The HIT domain-containing protein from a candidate division Zixibacteria bacterium poses a problem of mixed chemistry. At this site, histidines and exposed loop backbone lie among aliphatic side chains, with charged residues nearby. A binder has to cover nonpolar surface while compensating any polar group it takes away from water.

Target sequence: MSCIFCKIINKEADARVEYEDEDTLVIHDKHPAASTHLLVMPKEHYEKLMDTPPEIMPKLFEAVQRVAKKLGIDEDGFRVIINNGRGGGQVIPHIHIHLLAGGRLPGFH

Starting sequence of the 91-residue minibinder: MNKKRKKELADELEMSYRLITNELLILAEFYGLKDIKKKLQEVRKSKASKGGDKLVKIMKKQAKKVGPKDAKSIAEVAEAFEELINKYRNV

This is the structural model for those sequences.
Amino acid sequence: MSCIFCKIINKEADARVEYEDEDTLVIHDKHPAASTHLLVMPKEHYEKLMDTPPEIMPKLFEAVQRVAKKLGIDEDGFRVIINNGRGGGQVIPHIHIHLLAGGRLPGFH
Amino acid sequence: MNKKRKKELADELEMSYRLITNELLILAEFYGLKDIKKKLQEVRKSKASKGGDKLVKIMKKQAKKVGPKDAKSIAEVAEAFEELINKYRNV
């Protein structure tokens, strides 16, 4: 009940889905920080990177690769950011990758 | 020397500010917090160096209006972000 990403995964809250498979969900960020801003996450609820079984990470990065190719951002480049824990600025406690492309990216010049 | 360090911290602060604000907007929408959402959208228009303190105030207000797990996360992130603001200002 308390996790917004779990609610989206269970179709209990609305989101614009870019890609979905058995283990992963990729949605558009509603308030993008870049021209393309996607959130890539496991369907299983793990709060932080350190709580996530290592076998989950290849599935998340495979989803990143599929979406990057689908959207045509693979050749021009993109940034993946995992905000982990309080020091990393992770507000929503369900592991997710920010996939950012287009325009000026934060912290990269 | 300190100019280069200041710029590096400013870039780090800006990235954190943008991503934190983004996640807070997701939560504000989820909890139906229209006033908080408007304040977040407004503060997002500023650079982190100017809007950082206001973002922390908004975070503390939002933490009182969300579920306990989200509230704890917001409070912890706000504390860490305040530390980064102070680091930036002390260079």

All structures and outcomes here come from computational prediction and scoring of the interface, not from measurement. Each candidate is made from the parent, the best design so far, and every mutation is in the binder.

## Candidate 1

Leu19Gln + Val77Asp scores far below the parent. The starting binder lays Leu19, in helix 1, against target Ile81, and Val77, in helix 4, against target Gly89 and Val91. The variant cannot be placed reliably. Burying an amide and a carboxylate against nonpolar surface is probably costly, though either mutation could be responsible.

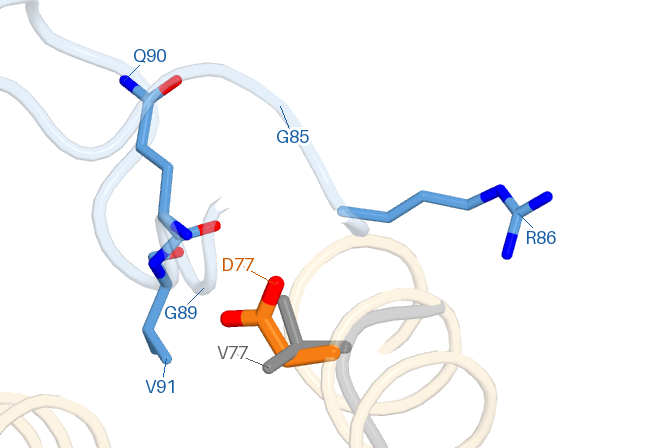
Val77Asp, overlaid on the parent's pose near target Gly89, Gln90 and Val91, with the old side chain gray, the new one orange and target residues blue. Here and below, any dashes link polar atoms that lie close in one sampled model; some don't hold up in repeat predictions, and the text doesn't count them.

## Candidate 2

Arg44Lys is predicted to bind better and becomes the parent. From helix 2, lysine keeps arginine's hydrogen bonds to the backbone of target His31 and Pro32 but no longer leans on His31. Elsewhere, binder Ile20 meets target Val91, binder Asn22 bonds to target His37, and binder Glu23 settles against target His98. The slimmer cation may let helix 1 seat more closely.

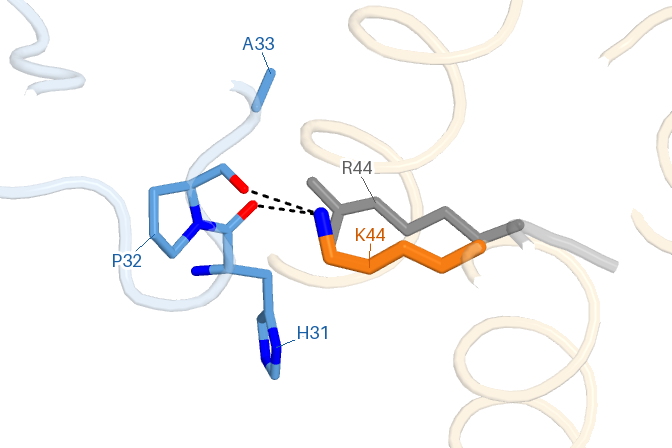
Arg44Lys beside target His31, Pro32 and Ala33.

## Candidate 3

Glu14His + Leu24Trp is predicted to be severely damaging. In the parent's helix 1, Glu14 rests on target Pro106 and Leu24 only grazes target Val91. No dependable binding arrangement emerges for the variant. An indole may be too bulky at position 24, but its effect cannot be separated from the histidine's.

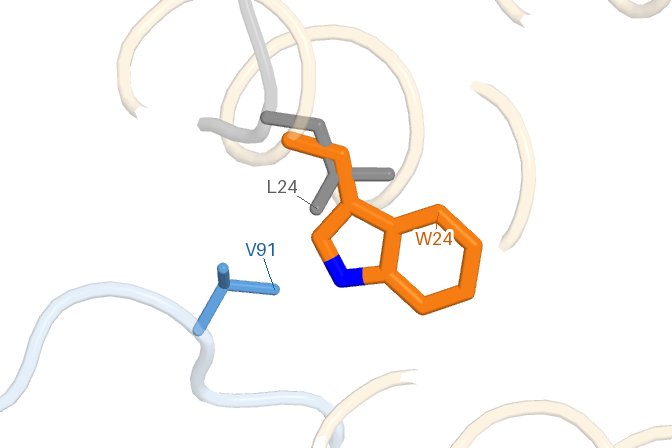
Leu24Trp shown with target Val91.

## Candidate 4

With Glu29Ala, the design is predicted to bind much worse. Binder Glu29, in helix 1, forms a salt bridge with target Lys30 and a hydrogen bond with target His31. A methyl group can do neither, and the modelled complex becomes uncertain, suggesting that the carboxylate helps anchor this end of the helix.

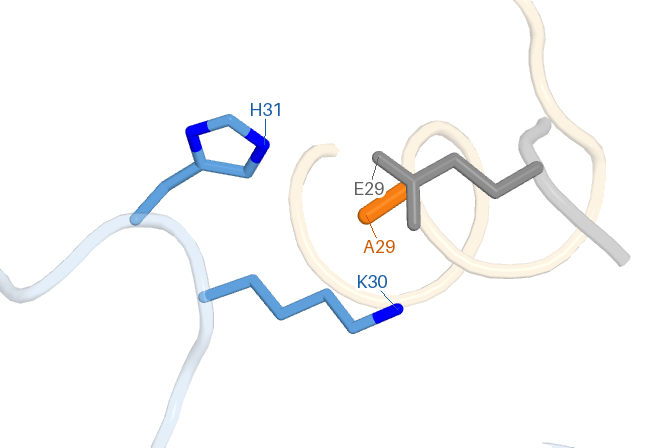
Glu29Ala next to target Lys30 and His31.

## Candidate 5

Leu19His + Glu76Asp is inferior by the score. Binder Leu19 sits against target Ile81 and His98, whereas histidine lies against target Asn83 and Gly89. In helix 4, the shortened Asp76 hardly reaches target Arg86. The binder shifts, gaining contact with target Asp29 and Leu39 while its Met15 and Arg18 leave target Pro106. A polar ring may be a poor substitute for leucine, although the aspartate could also contribute.

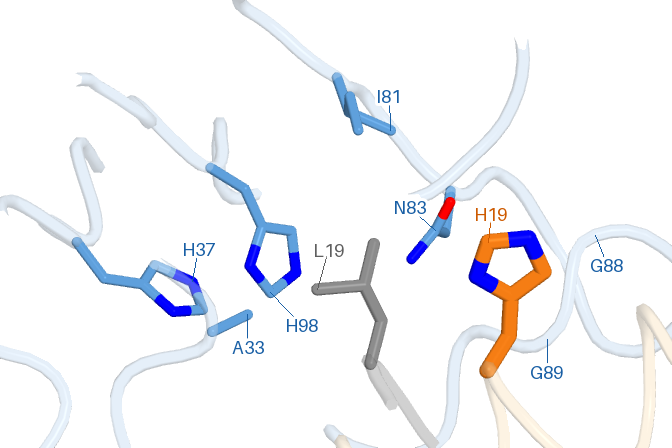
Leu19His among target Ile81, Asn83, Gly89 and His98.

## Candidate 6

Ile26Val + Glu79Ile scores far below the parent. In helix 1, valine still touches isoleucine's partners, target Ile4 and Ile92, and position 79 in helix 4 gives up only a faint contact with target Arg86. These local changes explain little of so large a drop. Helix 1 does lose contacts elsewhere, with target Pro106, His98 and His37, so it may sit less snugly.

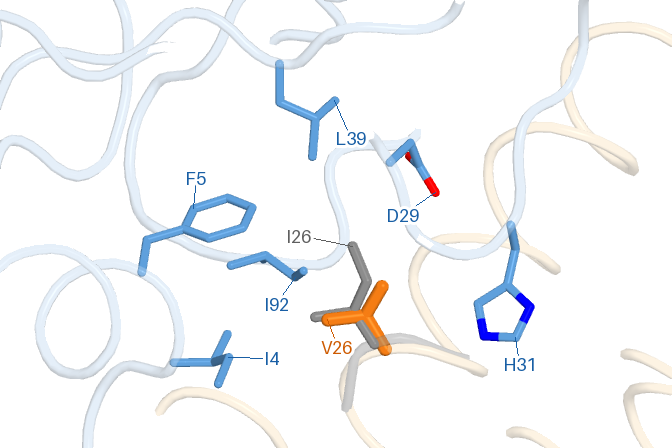
Ile26Val with target Ile4, Phe5, Leu39 and Ile92.

## Candidate 7

Predicted binding is much worse with Glu23Leu + Leu25Ile. Binder Glu23, in helix 1, hydrogen-bonds to the backbone of target Val91 and Ile92 and to target His96 and His98. Leucine touches all of these, plus target Leu39, but probably leaves their polar groups covered and unsatisfied. Binder Ile25 keeps leucine's contact with target His31, while binder Ile26 loses target Ile4 and Ile92. The missing carboxylate is the likelier cause, though it is not tested alone.

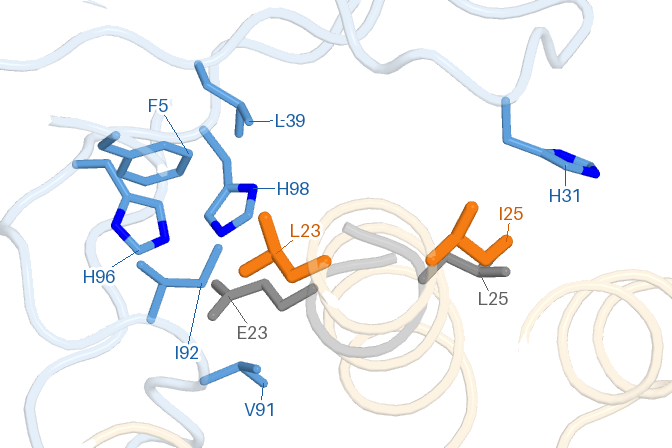
Glu23Leu + Leu25Ile with target His31, Val91, Ile92, His96 and His98.

## Candidate 8

Leu19Phe is predicted to be damaging. The ring abandons leucine's place against target Ile81 and His98 and merely brushes target Asn83, Gly88, Gly89 and Gly107. The binder shifts much as in candidate 5, again drawing its Met15 and Arg18 off target Pro106. Since phenylalanine is amply hydrophobic, this position seems to depend on leucine's size and branched shape as well.

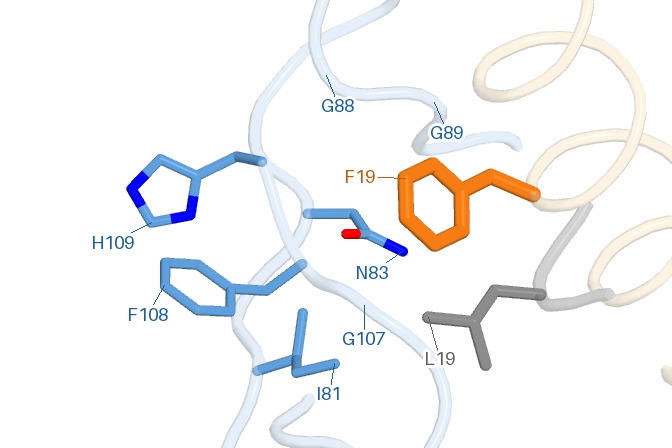
Leu19Phe amid target Ile81, Asn83, Gly88, Gly89 and Gly107.

## Candidate 9

Arg18Tyr + Tyr31Phe, both in helix 1, scores below the parent. Binder Tyr18 retains arginine's contact with target Pro106, adds target Ala33 and Leu105, and hydrogen-bonds to the Ala33 backbone. Binder Phe31 loses tyrosine's contact with target Met1. Contacts also rearrange along the helix, with binder Leu19 exchanging target His98 for Asn83, so the local gains may come at the expense of the overall fit.

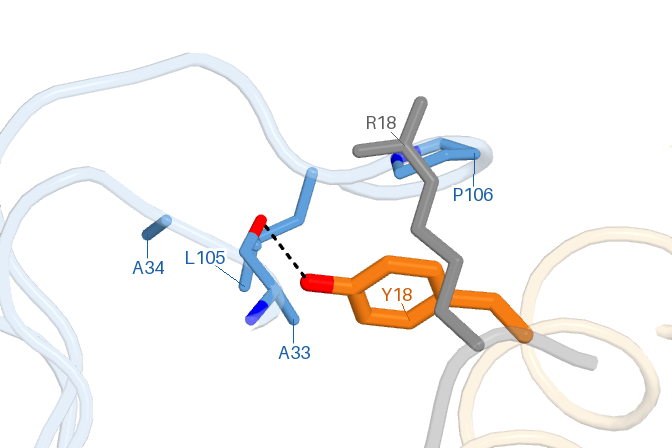
Arg18Tyr alongside target Ala33, Leu105 and Pro106.

## Candidate 10

Lys7Gln + Ile74Trp is predicted to bind worse. Before and after, position 7 in helix 1 only skims target His109, as position 74 in helix 4 does target Val91. Other contacts come and go, with binder Ile20 leaving target Val91 and binder Met15 reaching target Leu100, but they offer no clear explanation.

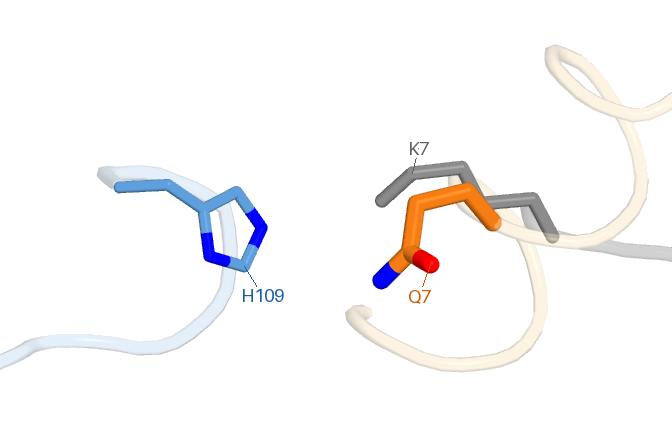
Lys7Gln in the binder, near target His109.

## Candidate 11

Glu29Asp + Gln41Met is predicted to be tolerated, scoring about level with the parent, which is retained. The binder's new aspartate preserves the salt bridge to target Lys30 and the hydrogen bond to target His31. In helix 2, methionine is as marginal to that histidine as glutamine is. Set beside Glu29Ala, this suggests that the carboxylate matters more than the length of its stalk.

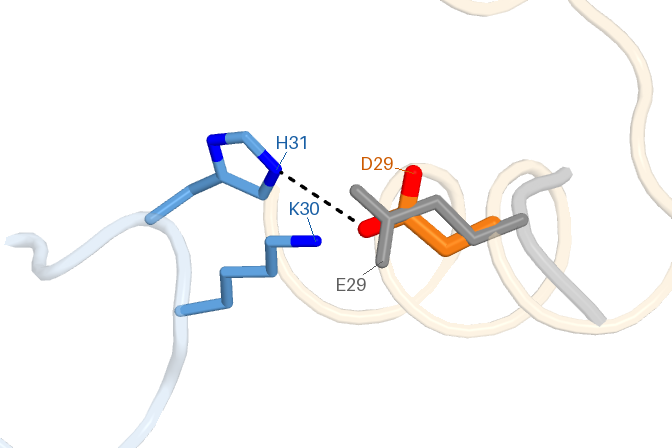
Binder mutation Glu29Asp with target Lys30 and His31.

## Candidate 12

Ala10Leu + Asn22Ser scores far above the parent, and both helix 1 mutations are carried forward with Arg44Lys. Position 10 has no lasting target contact as either residue. Binder Ser22 keeps the hydrogen bond to the backbone of target His31 but gives up asparagine's interactions with target His37. Binder Met15 now reaches target Leu100 and binder Arg18 bonds to the backbone of target Ala33, while binder Lys44 loses its bond to target His31.

The smaller serine may let the helix settle better, and leucine may stabilize the binder itself. Neither is tried alone, so the gain belongs to the pair.

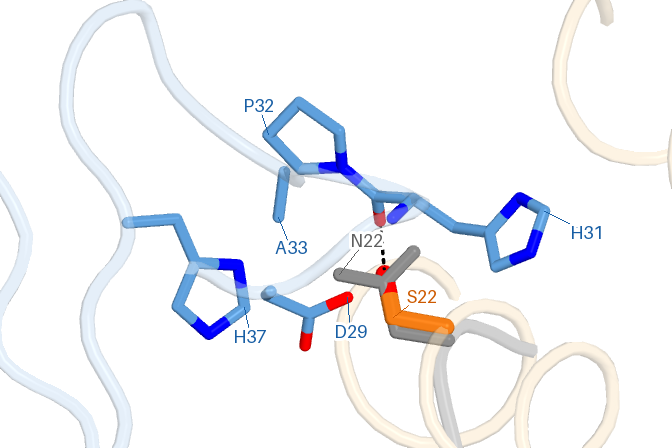
Asn22Ser among target Asp29, His31, Ala33 and His37.

## Candidate 13

Against the new parent, Glu14Arg + Glu29Ala is far inferior by the score. Arginine does not hold glutamate's contact with target Pro106, and alanine forfeits the salt bridge to target Lys30 and the hydrogen bond to target His31. Candidate 4 makes Glu29Ala the main suspect, though Glu14Arg may add to the cost.

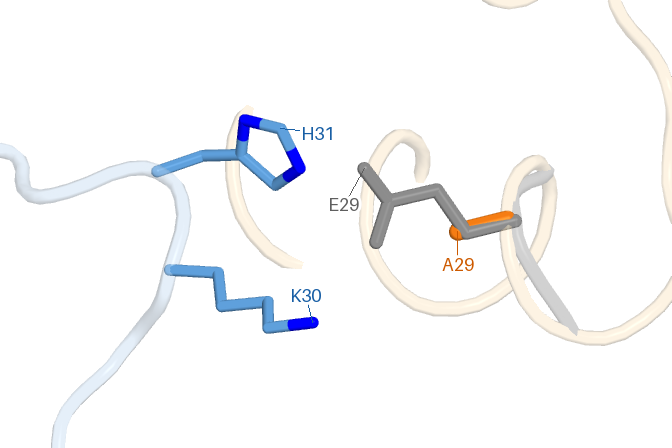
Glu29Ala with target Lys30 and His31 alongside.

## Candidate 14

Leu24Phe is predicted to bind much worse. Phenylalanine turns leucine's glancing contact with target Val91 into a fuller one, so the contacts do not account for the loss. Both aromatic residues tried here appear in much poorer candidates, and a large ring may crowd the interface or the binder's own helices.

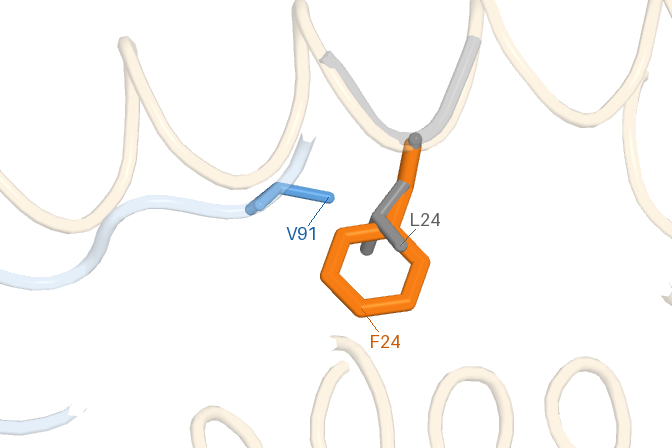
Leu24Phe beside target Val91.

## Candidate 15

The pair Asp11Tyr + Glu83Ile scores below the parent. In helix 1, tyrosine stays against target Gly107 and trades aspartate's hydrogen bond to target His109 for one to target Arg79. In helix 4, isoleucine removes the salt bridge to target Arg86 and offers nothing in its place. Binder Glu14 and Met15 also let go of target Pro106 and Leu100, respectively. The lost charge pairing is one plausible contributor.

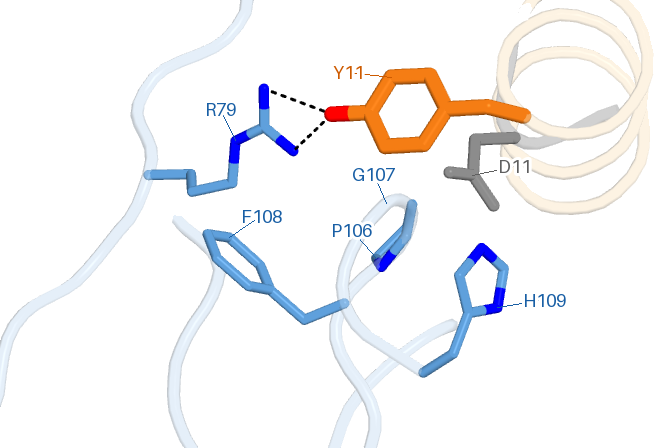
Asp11Tyr near target Arg79, Gly107 and His109.

## Candidate 16

Glu14Tyr + Phe30Asn is predicted to be damaging. Tyrosine rests on target Pro106, as glutamate does. Further along helix 1, binder Phe30 lies against target Ile4 and Lys7; asparagine still touches the former and hydrogen-bonds to the latter. That bond may not repay the loss of a broad nonpolar face, but binder Arg18 also leaves target Pro106, so either mutation could matter.

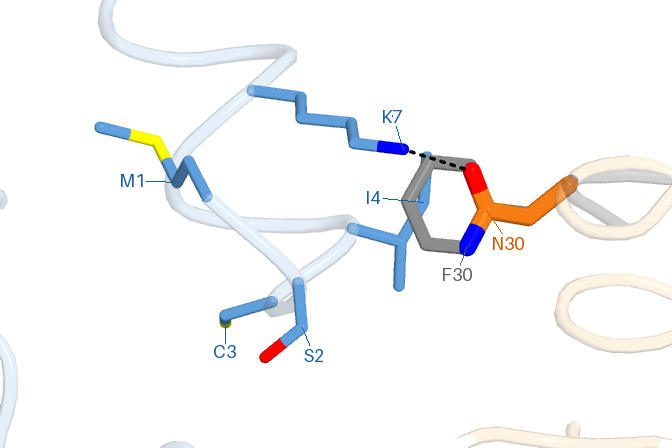
Phe30Asn with target Met1, Ile4 and Lys7.

## What the target asks of a binder

The best design is candidate 12, carrying Ala10Leu + Asn22Ser + Arg44Lys. It is predicted to bind far better than the start, with a confidently modelled interface.

Final sequence: MNKKRKKELLDELEMSYRLITSELLILAEFYGLKDIKKKLQEVKKSKASKGGDKLVKIMKKQAKKVGPKDAKSIAEVAEAFEELINKYRNV

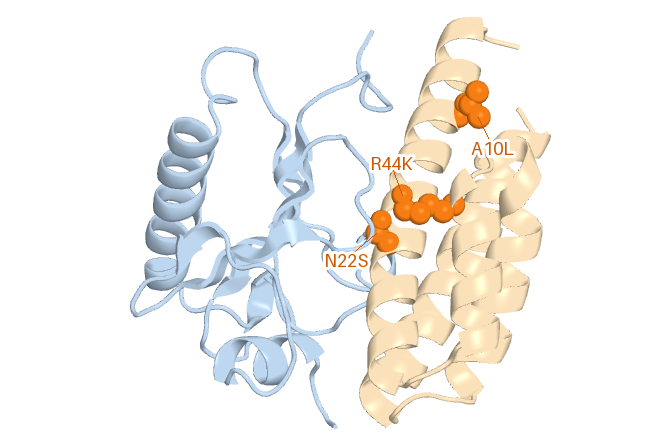
The whole final complex, with the target pale blue, the binder pale orange and the side chains changed by Ala10Leu + Asn22Ser + Arg44Lys as orange spheres.

The predictions favor an interface carried by helix 1, with carboxylates at its polar anchors. Binder Glu23 serves target His96, His98 and the backbone of Val91 and Ile92, while glutamate, or apparently aspartate, at binder position 29 engages target Lys30 and His31. Nonpolar side chains surround them: binder Met15 and Leu19 cover target Ile81 and Leu100, binder Ile26 spans target Ile4 and Ile92, and binder Phe30 lies over target Ile4 and Lys7.

Facing the target's His31 loop, the models prefer lysine to arginine at binder position 44, and a small serine at 22 when paired with leucine at 10. Helix 4 supports the fit, with binder Val77 against target Gly89 and Val91 and binder Glu83 paired with target Arg86. Binder Lys69 and Ser73 also make polar contacts but are untested.

The predictions argue against removing the carboxylate at binder position 29 or placing aromatic rings at 19 or 24. Less directly, because the mutations come in pairs, they discourage a nonpolar residue at 23, a shorter one at 26, a small polar one at 30 and a charge at 77. Added contacts alone do not ensure better predicted binding; the models seem to reward side chains that match their partners without unseating the rest of the helix.